Side-chain replacements in a minibinder against an archaeal PsbP domain protein

The surface covered by the binder ran from a helical flank bearing lysines and a glutamate, across a largely hydrophobic sheet, to a loop rich in nonpolar residues. It belonged to the PsbP C-terminal domain-containing protein of a Candidatus Bathyarchaeota archaeon.

Target sequence: MYSLFSIYNFKLNYPVNWRVKLSENASLLDGNVVFFDPEGKASICVTWGELEKAKEKYSSAKDHAQGSLSKMVNEKTTYKTIKVIAQDSIQVNNHKAYLNHIELSILKFGLIPLFPKSVLHSLISIFIHCEESQRFFVIIGDSHPNDYKDLEEKLHYALKSFNCHLPIETIEVLK

The starting design was a minibinder of 63 residues with two helices: MTEEDEIIVEIMSAIFEALVLPRIRDIAAGDDDDDSDSAKRIRDFRRFARAFFESKGRSPFAR

Modelled complex:
Amino acid sequence: MYSLFSIYNFKLNYPVNWRVKLSENASLLDGNVVFFDPEGKASICVTWGELEKAKEKYSSAKDHAQGSLSKMVNEKTTYKTIKVIAQDSIQVNNHKAYLNHIELSILKFGLIPLFPKSVLHSLISIFIHCEESQRFFVIIGDSHPNDYKDLEEKLHYALKSFNCHLPIETIEVLK
Amino acid sequence: MTEEDEIIVEIMSAIFEALVLPRIRDIAAGDDDDDSDSAKRIRDFRRFARAFFESKGRSPFAR
């Protein structure tokens, strides 16, 4: 039921029927990949970058999660509201991580009587600072709130399989 | 307002959603600069949306 993504020295299991979109110019040190339901109901996005760059702003995964949430809440140009559902420390394969769970409301435009409508997203963001690979990772699950239970199940399975670095010793043996 | 205008507004809403989510991802990654590409795309789209609604005698936003 699940496929393995194992590129750029990290791995994660994702649903076999989901599509994969890798960022243009992705590399070992930075990039993103989106795993998404072809019906558009849910997605999981993994973003990685140099730990040093994250450390310029944030001293820890917790500081990163809290600081980025504060900036999201204050981002006036996006015409959104944010409801914070939860923030918590979690473990991801022996890495201490920090989780933000929010509901995001994005304004829809409308011509008829100007009462605002919105598109709702449930976002679960997991922040990891990996000293071993000198990278940060942000894993974001996204779905409509009505599909959240299904997303949560898939995200849980993905996180159980997540490893932010792969052993290189096997590659050395094959030289 | 025409049927064509209603279609344009639906497309504009879909485009805006498609611009907001990458911006949220960029902020989460620490790329939250006001002159980043994702921030610029939102500003440019807001300018476009404002011009469209002004041509119809309306405001795109309730504020």

All structures and outcomes described here were computed, and none was confirmed by experiment. In each round, a script made several replacements in the template, the best binder up to that point, and the variant was compared with that template. Because replacements came in groups, their individual effects could only be inferred.

1. D5M and E6F replaced two acidic residues early in helix 1, both of which only grazed target L111. In their presence, predicted binding appeared unaffected, and the template was kept. Binder M5 rested against L111, but F6 found no lasting partner and binder V9 lost target G110, so small gains and losses may have cancelled.

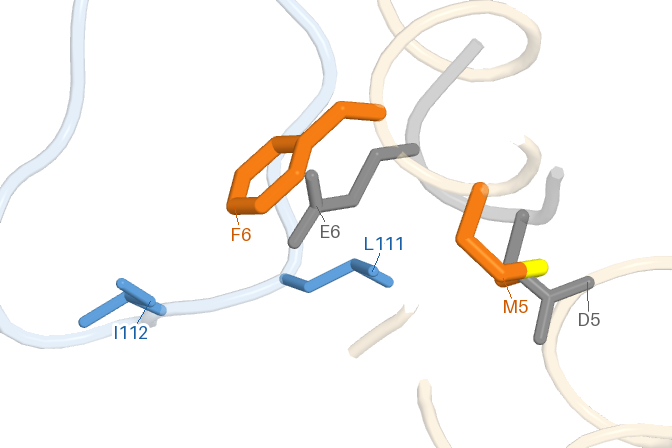
D5M and E6F near target L111 and I112, with old side chains in gray, new ones in orange and target residues in blue. Throughout, dashed lines are the polar contacts of just the one model drawn; a bond that most other predictions lack is treated as absent in the text.

2. D32E lengthened a loop residue that paired with target K57 and leaned on K71, while R58D replaced a tail arginine hydrogen-bonded to the backbone of target L111. In this binder, the pair did not appreciably alter computed binding and was not retained. E32 formed salt bridges with both lysines, perhaps offsetting the hydrogen bond that D58 no longer made.

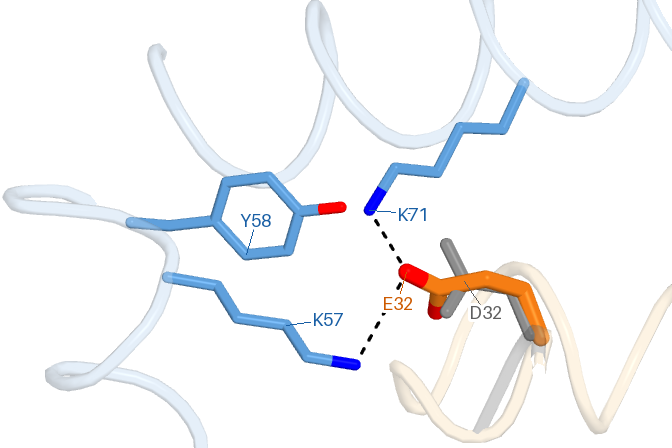
D32E with target K57, Y58 and K71.

3. The binder was changed by V20T and L21E in helix 1 and F53L in helix 2. V20 had touched target T78 and I106, L21 had touched I106 and H121, and F53 had covered target F109 to L111. What followed for predicted binding was severe impairment. The variant could not be placed reliably, so its contacts were unknown. Polar groups, especially a charge, probably suited hydrophobic I106 poorly.

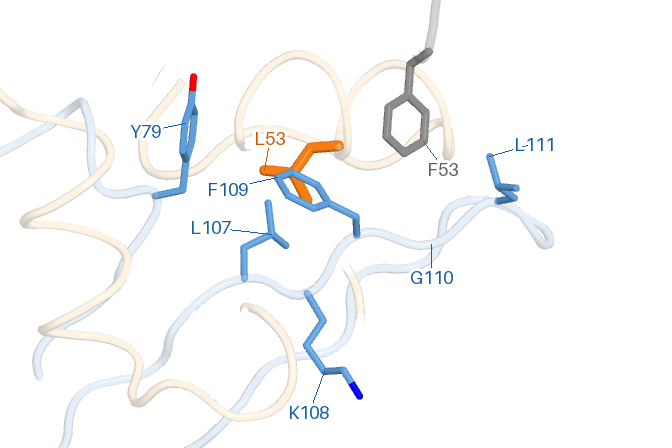
F53L, laid onto the earlier design's pose, with target Y79 and L107 to L111.

4. R23K and A28Q altered helix 1, where R23 paired with target E75, and A28 touched target F127 and bonded through its backbone to H64. The modelled effect on binding was unfavorable. Q28 kept those contacts and reached target M72, I140 and S125, while K23 gave up the salt bridge and lay against target T78. The lost charge pair, or the cost of burying an amide, may have outweighed the added packing.

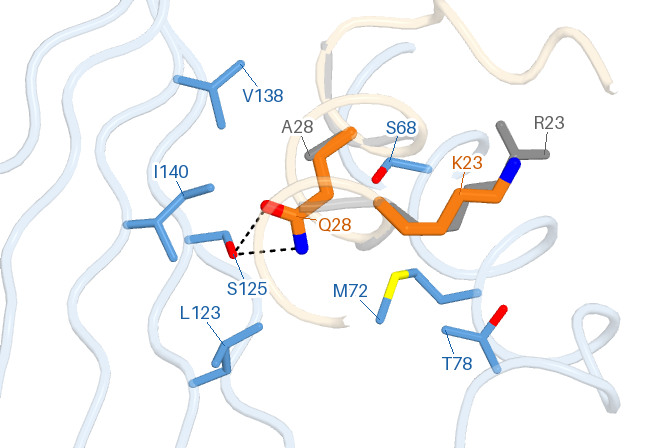
A28Q and R23K with target residues including M72, T78, S125 and I140.

5. E6A, F53Y and A62F replaced a glutamate that grazed target L111, a ring lying on target F109 to L111, and a tail alanine with no stable contact. With these present, predicted binding appeared enhanced, and the variant became the template. A6 touched L111, Y53 stayed on F109 and hydrogen-bonded to the G110 backbone, and F62 covered target L107 and F109. Together they probably enclosed the nonpolar loop more fully.

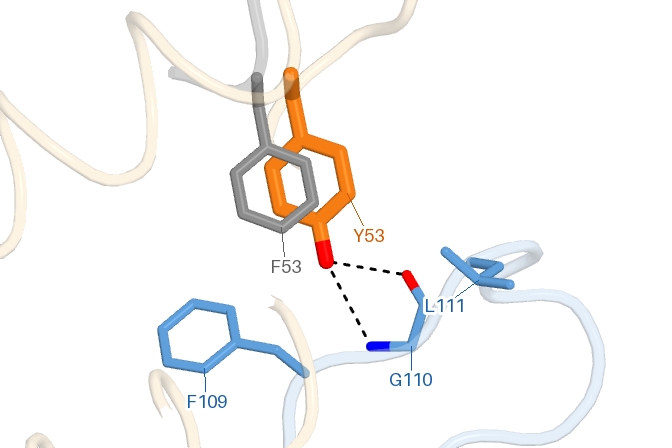
F53Y with target F109, G110 and L111.

6. V9L, F16Y and I42V involved both helices. V9 had lain on target F109 to L111, F16 on target Y79, I106 and F109, and I42 on Y79. The combination boosted computed binding and was carried forward. L9 kept the same partners, V42 met target T78, and Y16 bonded to the T78 backbone while staying on I106 and F109. Tyrosine plausibly suited a site with a backbone polar group beside a hydrophobic patch, although a salt bridge gained between binder E10 and target K108 may also have helped.

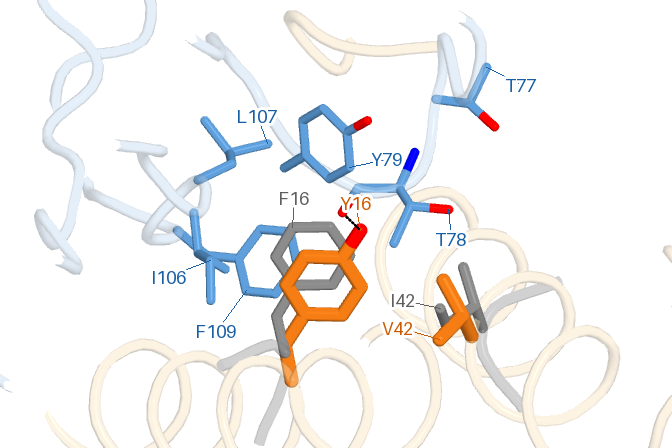
F16Y and I42V with target residues including T78, Y79, I106 and F109.

7. The template was changed by I24T, I27L and F62L. In helix 1, I24 had sat among target M72, L104 and L123, and I27 against K71, M72 and E75, while F62 had covered target L107 and F109. A large loss of predicted binding followed. T24 and L27 both left M72 and met target Y79, and L62 merely brushed target P113. Hydrophobic packing seemed to have suffered at both ends of the site.

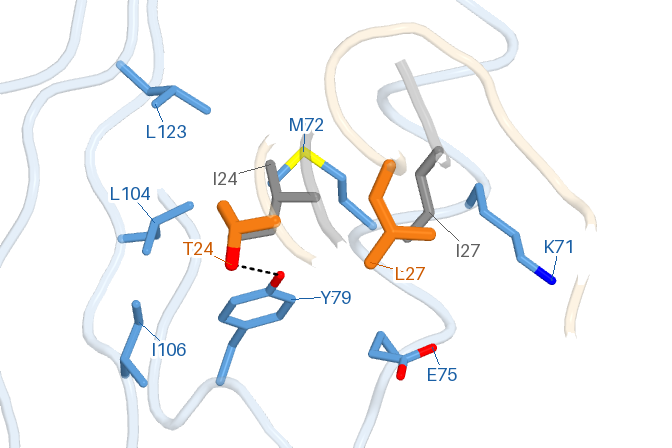
I27L and I24T with target residues including M72, Y79, L104 and L123.

8. I27M, R58L and F62K replaced the isoleucine on target K71, M72 and E75, the arginine on target L111 and P113, and the ring on target L107 and F109. For binding, the prediction was strongly unfavorable. The binder shifted, with M27 extending to target T78 and Y79, L58 moving to L114 and F115, and K62 holding nothing steadily. Lysine was probably a poor substitute for a ring on this nonpolar patch.

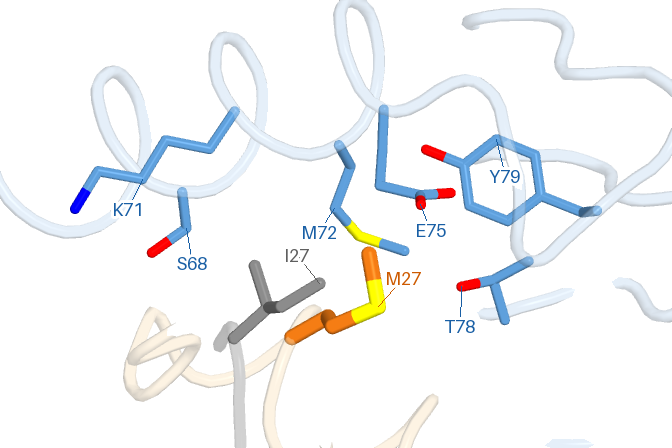
I27M with target residues including K71, M72, E75 and Y79.

9. E17D shortened a helix 1 residue that touched target V119 and hydrogen-bonded to H121, D32L removed the charge paired with target K57, and F62L removed the ring on target L107 and F109. In their presence, modelled binding appeared diminished. D17 turned to target K108, L32 settled among target A54, K57, Y58 and F136, and L62 had no stable partner. The new contacts apparently did not repay those surrendered.

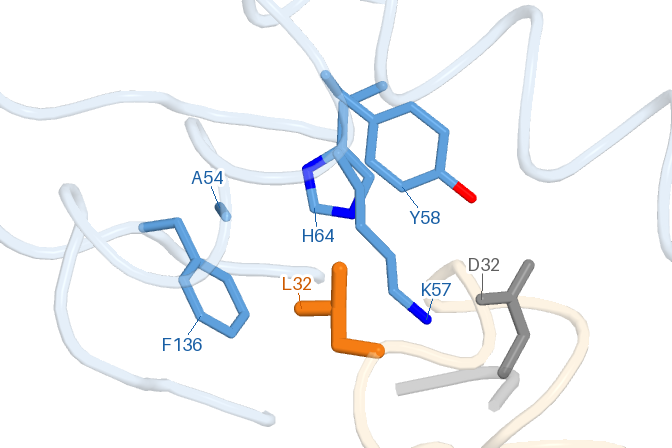
D32L with target A54, K57, Y58, H64 and F136, the old binder laid onto the new pose.

10. S13Q, I27L and F61M were made together. S13, in helix 1, had touched target K108 and bonded to the F109 backbone, I27 had lain on target K71, M72 and E75, and F61, in the tail, on target L107, P113 and P116. The set sharply reduced predicted binding. Q13 added a bond to the L107 backbone, but L27 left M72, M61 only grazed target G110, and binder Y16 lost its bond to target T78. The altered shapes may have disturbed the seating of helix 1.

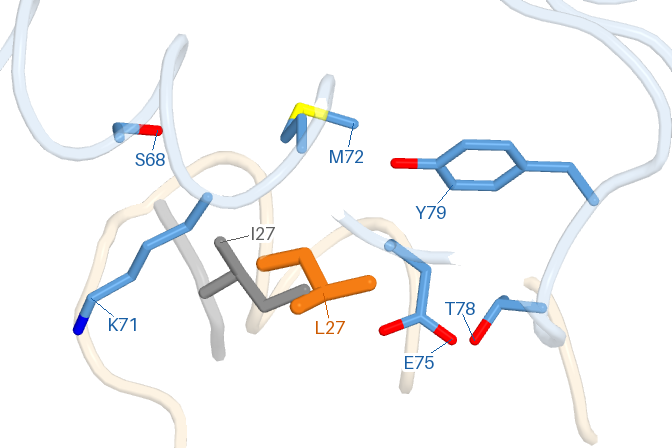
I27L with target residues including S68, M72, E75 and T78.

11. The binder was changed by P22G, at a helix 1 position with no lasting target contact, and by R58V, where arginine bonded to the target L111 backbone and touched P113. The computed result was enhanced binding, and this variant became the template. V58 kept only P113, G22 stayed off the target, and binder L21 regained target I106. Removing a mid-helix proline may have eased strain, although the contacts alone did not settle the cause.

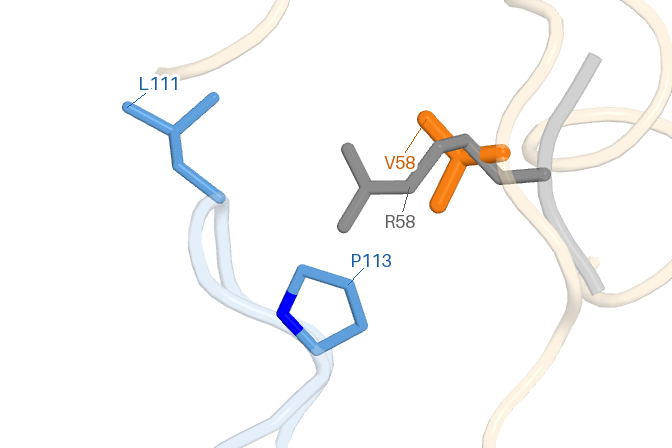
R58V with target L111 and P113.

12. R23K and I27P replaced the arginine paired with target E75 and the isoleucine on target K71 and M72. Their expected effect on binding was unfavorable. K23 kept the salt bridge this time, but P27 moved to target T47, and binder A28 lost target H64 and F127. Proline, which cannot donate a backbone hydrogen bond, probably distorted the end of helix 1.

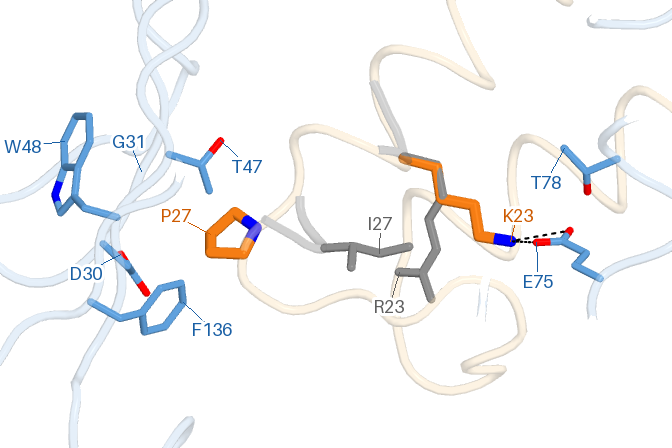
I27P and R23K with target residues including T47, E75 and T78, the old binder laid onto the new pose.

13. R23D, V42P and F62T replaced the partners of target E75, of T78, and of L107 and F109, respectively. With these in place, predicted binding appeared weaker. D23 put a negative charge near E75, neither P42 nor T62 held the target, and binder Y16 lost its bond to T78. Repulsion, a proline in helix 2 and the missing ring could each have contributed.

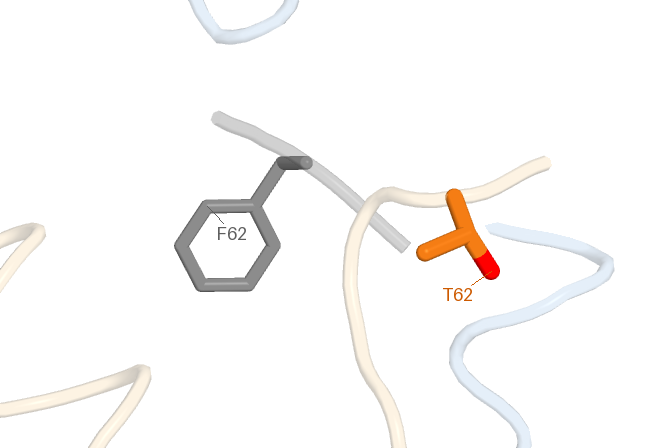
F62T, the old binder laid onto the new pose, with no target residue close enough to be drawn.

14. I8T, S59K and F61N altered a helix 1 residue without steady contact, a tail serine that grazed target P113, and the ring on target L107, P113 and P116. They left computed binding essentially unchanged, and the template stood. T8 and K59 engaged no more than their predecessors, while N61 stayed on P113 and bonded to its backbone, possibly compensating for the lost aromatic packing.

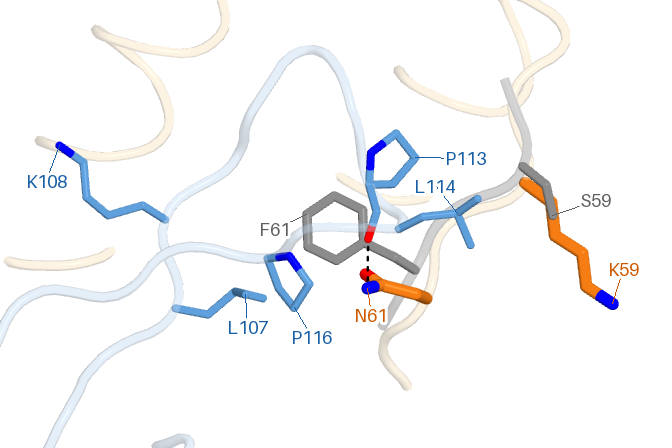
F61N and S59K with target residues including L107, P113 and P116.

15. The template was changed by S13Q and, in helix 2, by A39V and A49S. S13 had engaged target K108 and the F109 backbone, A39 had no stable partner, and A49 had touched F109. Predicted binding was impaired. Q13 again added a bond to the target L107 backbone, V39 brushed target E75, and S49 stayed on F109. As in round 10, binder L9 lost F109 and Y16 lost its bond to target T78, suggesting that the longer glutamine displaced its neighbors.

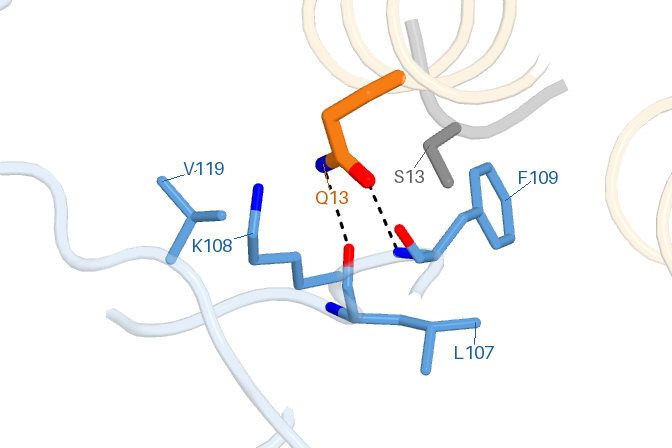
S13Q with target L107, K108, F109 and V119.

16. E17D and I27W replaced the glutamate on target V119 and H121 and the isoleucine on target K71 and M72. The pair was computed to be unfavorable for binding. D17 still bonded to H121 but lost V119, W27 touched only target E75, and the salt bridges from binder R23 to E75 and binder D34 to K71 disappeared. The bulky indole may have crowded this charged edge.

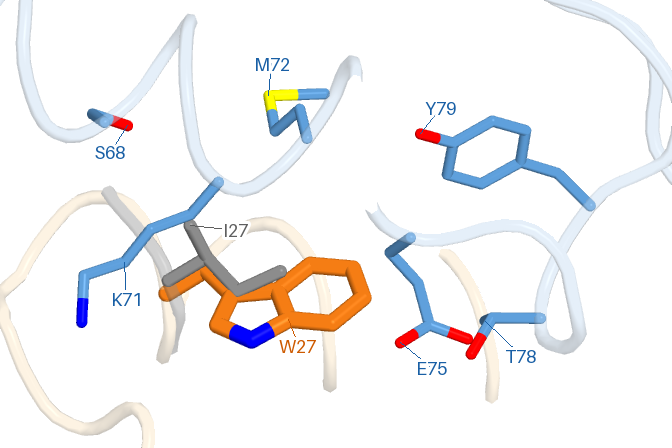
I27W with target residues including K71, M72 and E75.

17. E17P and F62Y replaced the same glutamate on target V119 and H121 and the ring on target L107 and F109. In their presence, predicted binding appeared greatly diminished. P17 only skimmed target I106 and L107, binder L21 lost H121, and Y62 found no lasting contact. Proline probably disrupted the helix as well as removing the hydrogen bond, and the added hydroxyl may have suited the nonpolar patch poorly.

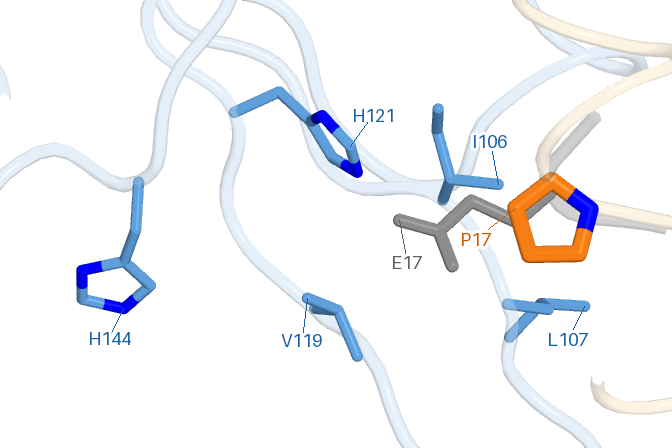
E17P with target I106, L107, V119, H121 and H144.

The best design overall was the template from round 11, carrying E6A, V9L, F16Y, P22G, I42V, F53Y, R58V and A62F. It was predicted to bind far better than the starting design, and its interface was modelled with confidence.

Final sequence: MTEEDAIILEIMSAIYEALVLGRIRDIAAGDDDDDSDSAKRVRDFRRFARAFYESKGVSPFFR

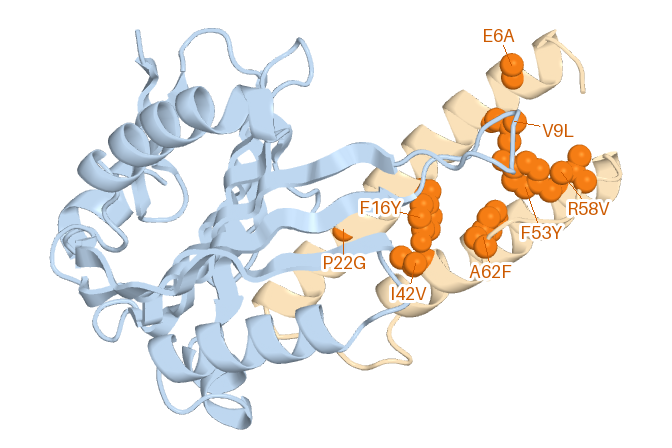
The whole final complex, with the target in pale blue, the binder in pale orange and side chains that differ from the start as orange spheres.

Although no replacement was tested alone, the predictions favored a binder that surrounded target L107 to L111, especially F109, with nonpolar and aromatic side chains. Binder A6, L9, M12, Y16, F45, A49, Y53 and F62 provided this cover, and the two tyrosines and a small serine at 13 added hydrogen bonds to the target backbone. Further along helix 1, the favored design had glutamate at 17 for target H121, aliphatic residues at 20, 21 and 24 over the sheet, and isoleucine at 27 against target M72. At the charged edge, it had arginine at 23 for target E75 and an acidic residue at 32 for target K57.

Binder positions 5, 8, 58, 59 and 61 accepted at least some change. By contrast, every variant that replaced S13, E17, R23, I27 or F62 fared worse. The predictions therefore favored keeping those residues, and avoiding new prolines in the helices, polar side chains at 20, 21 and 24, and a negative charge at 23.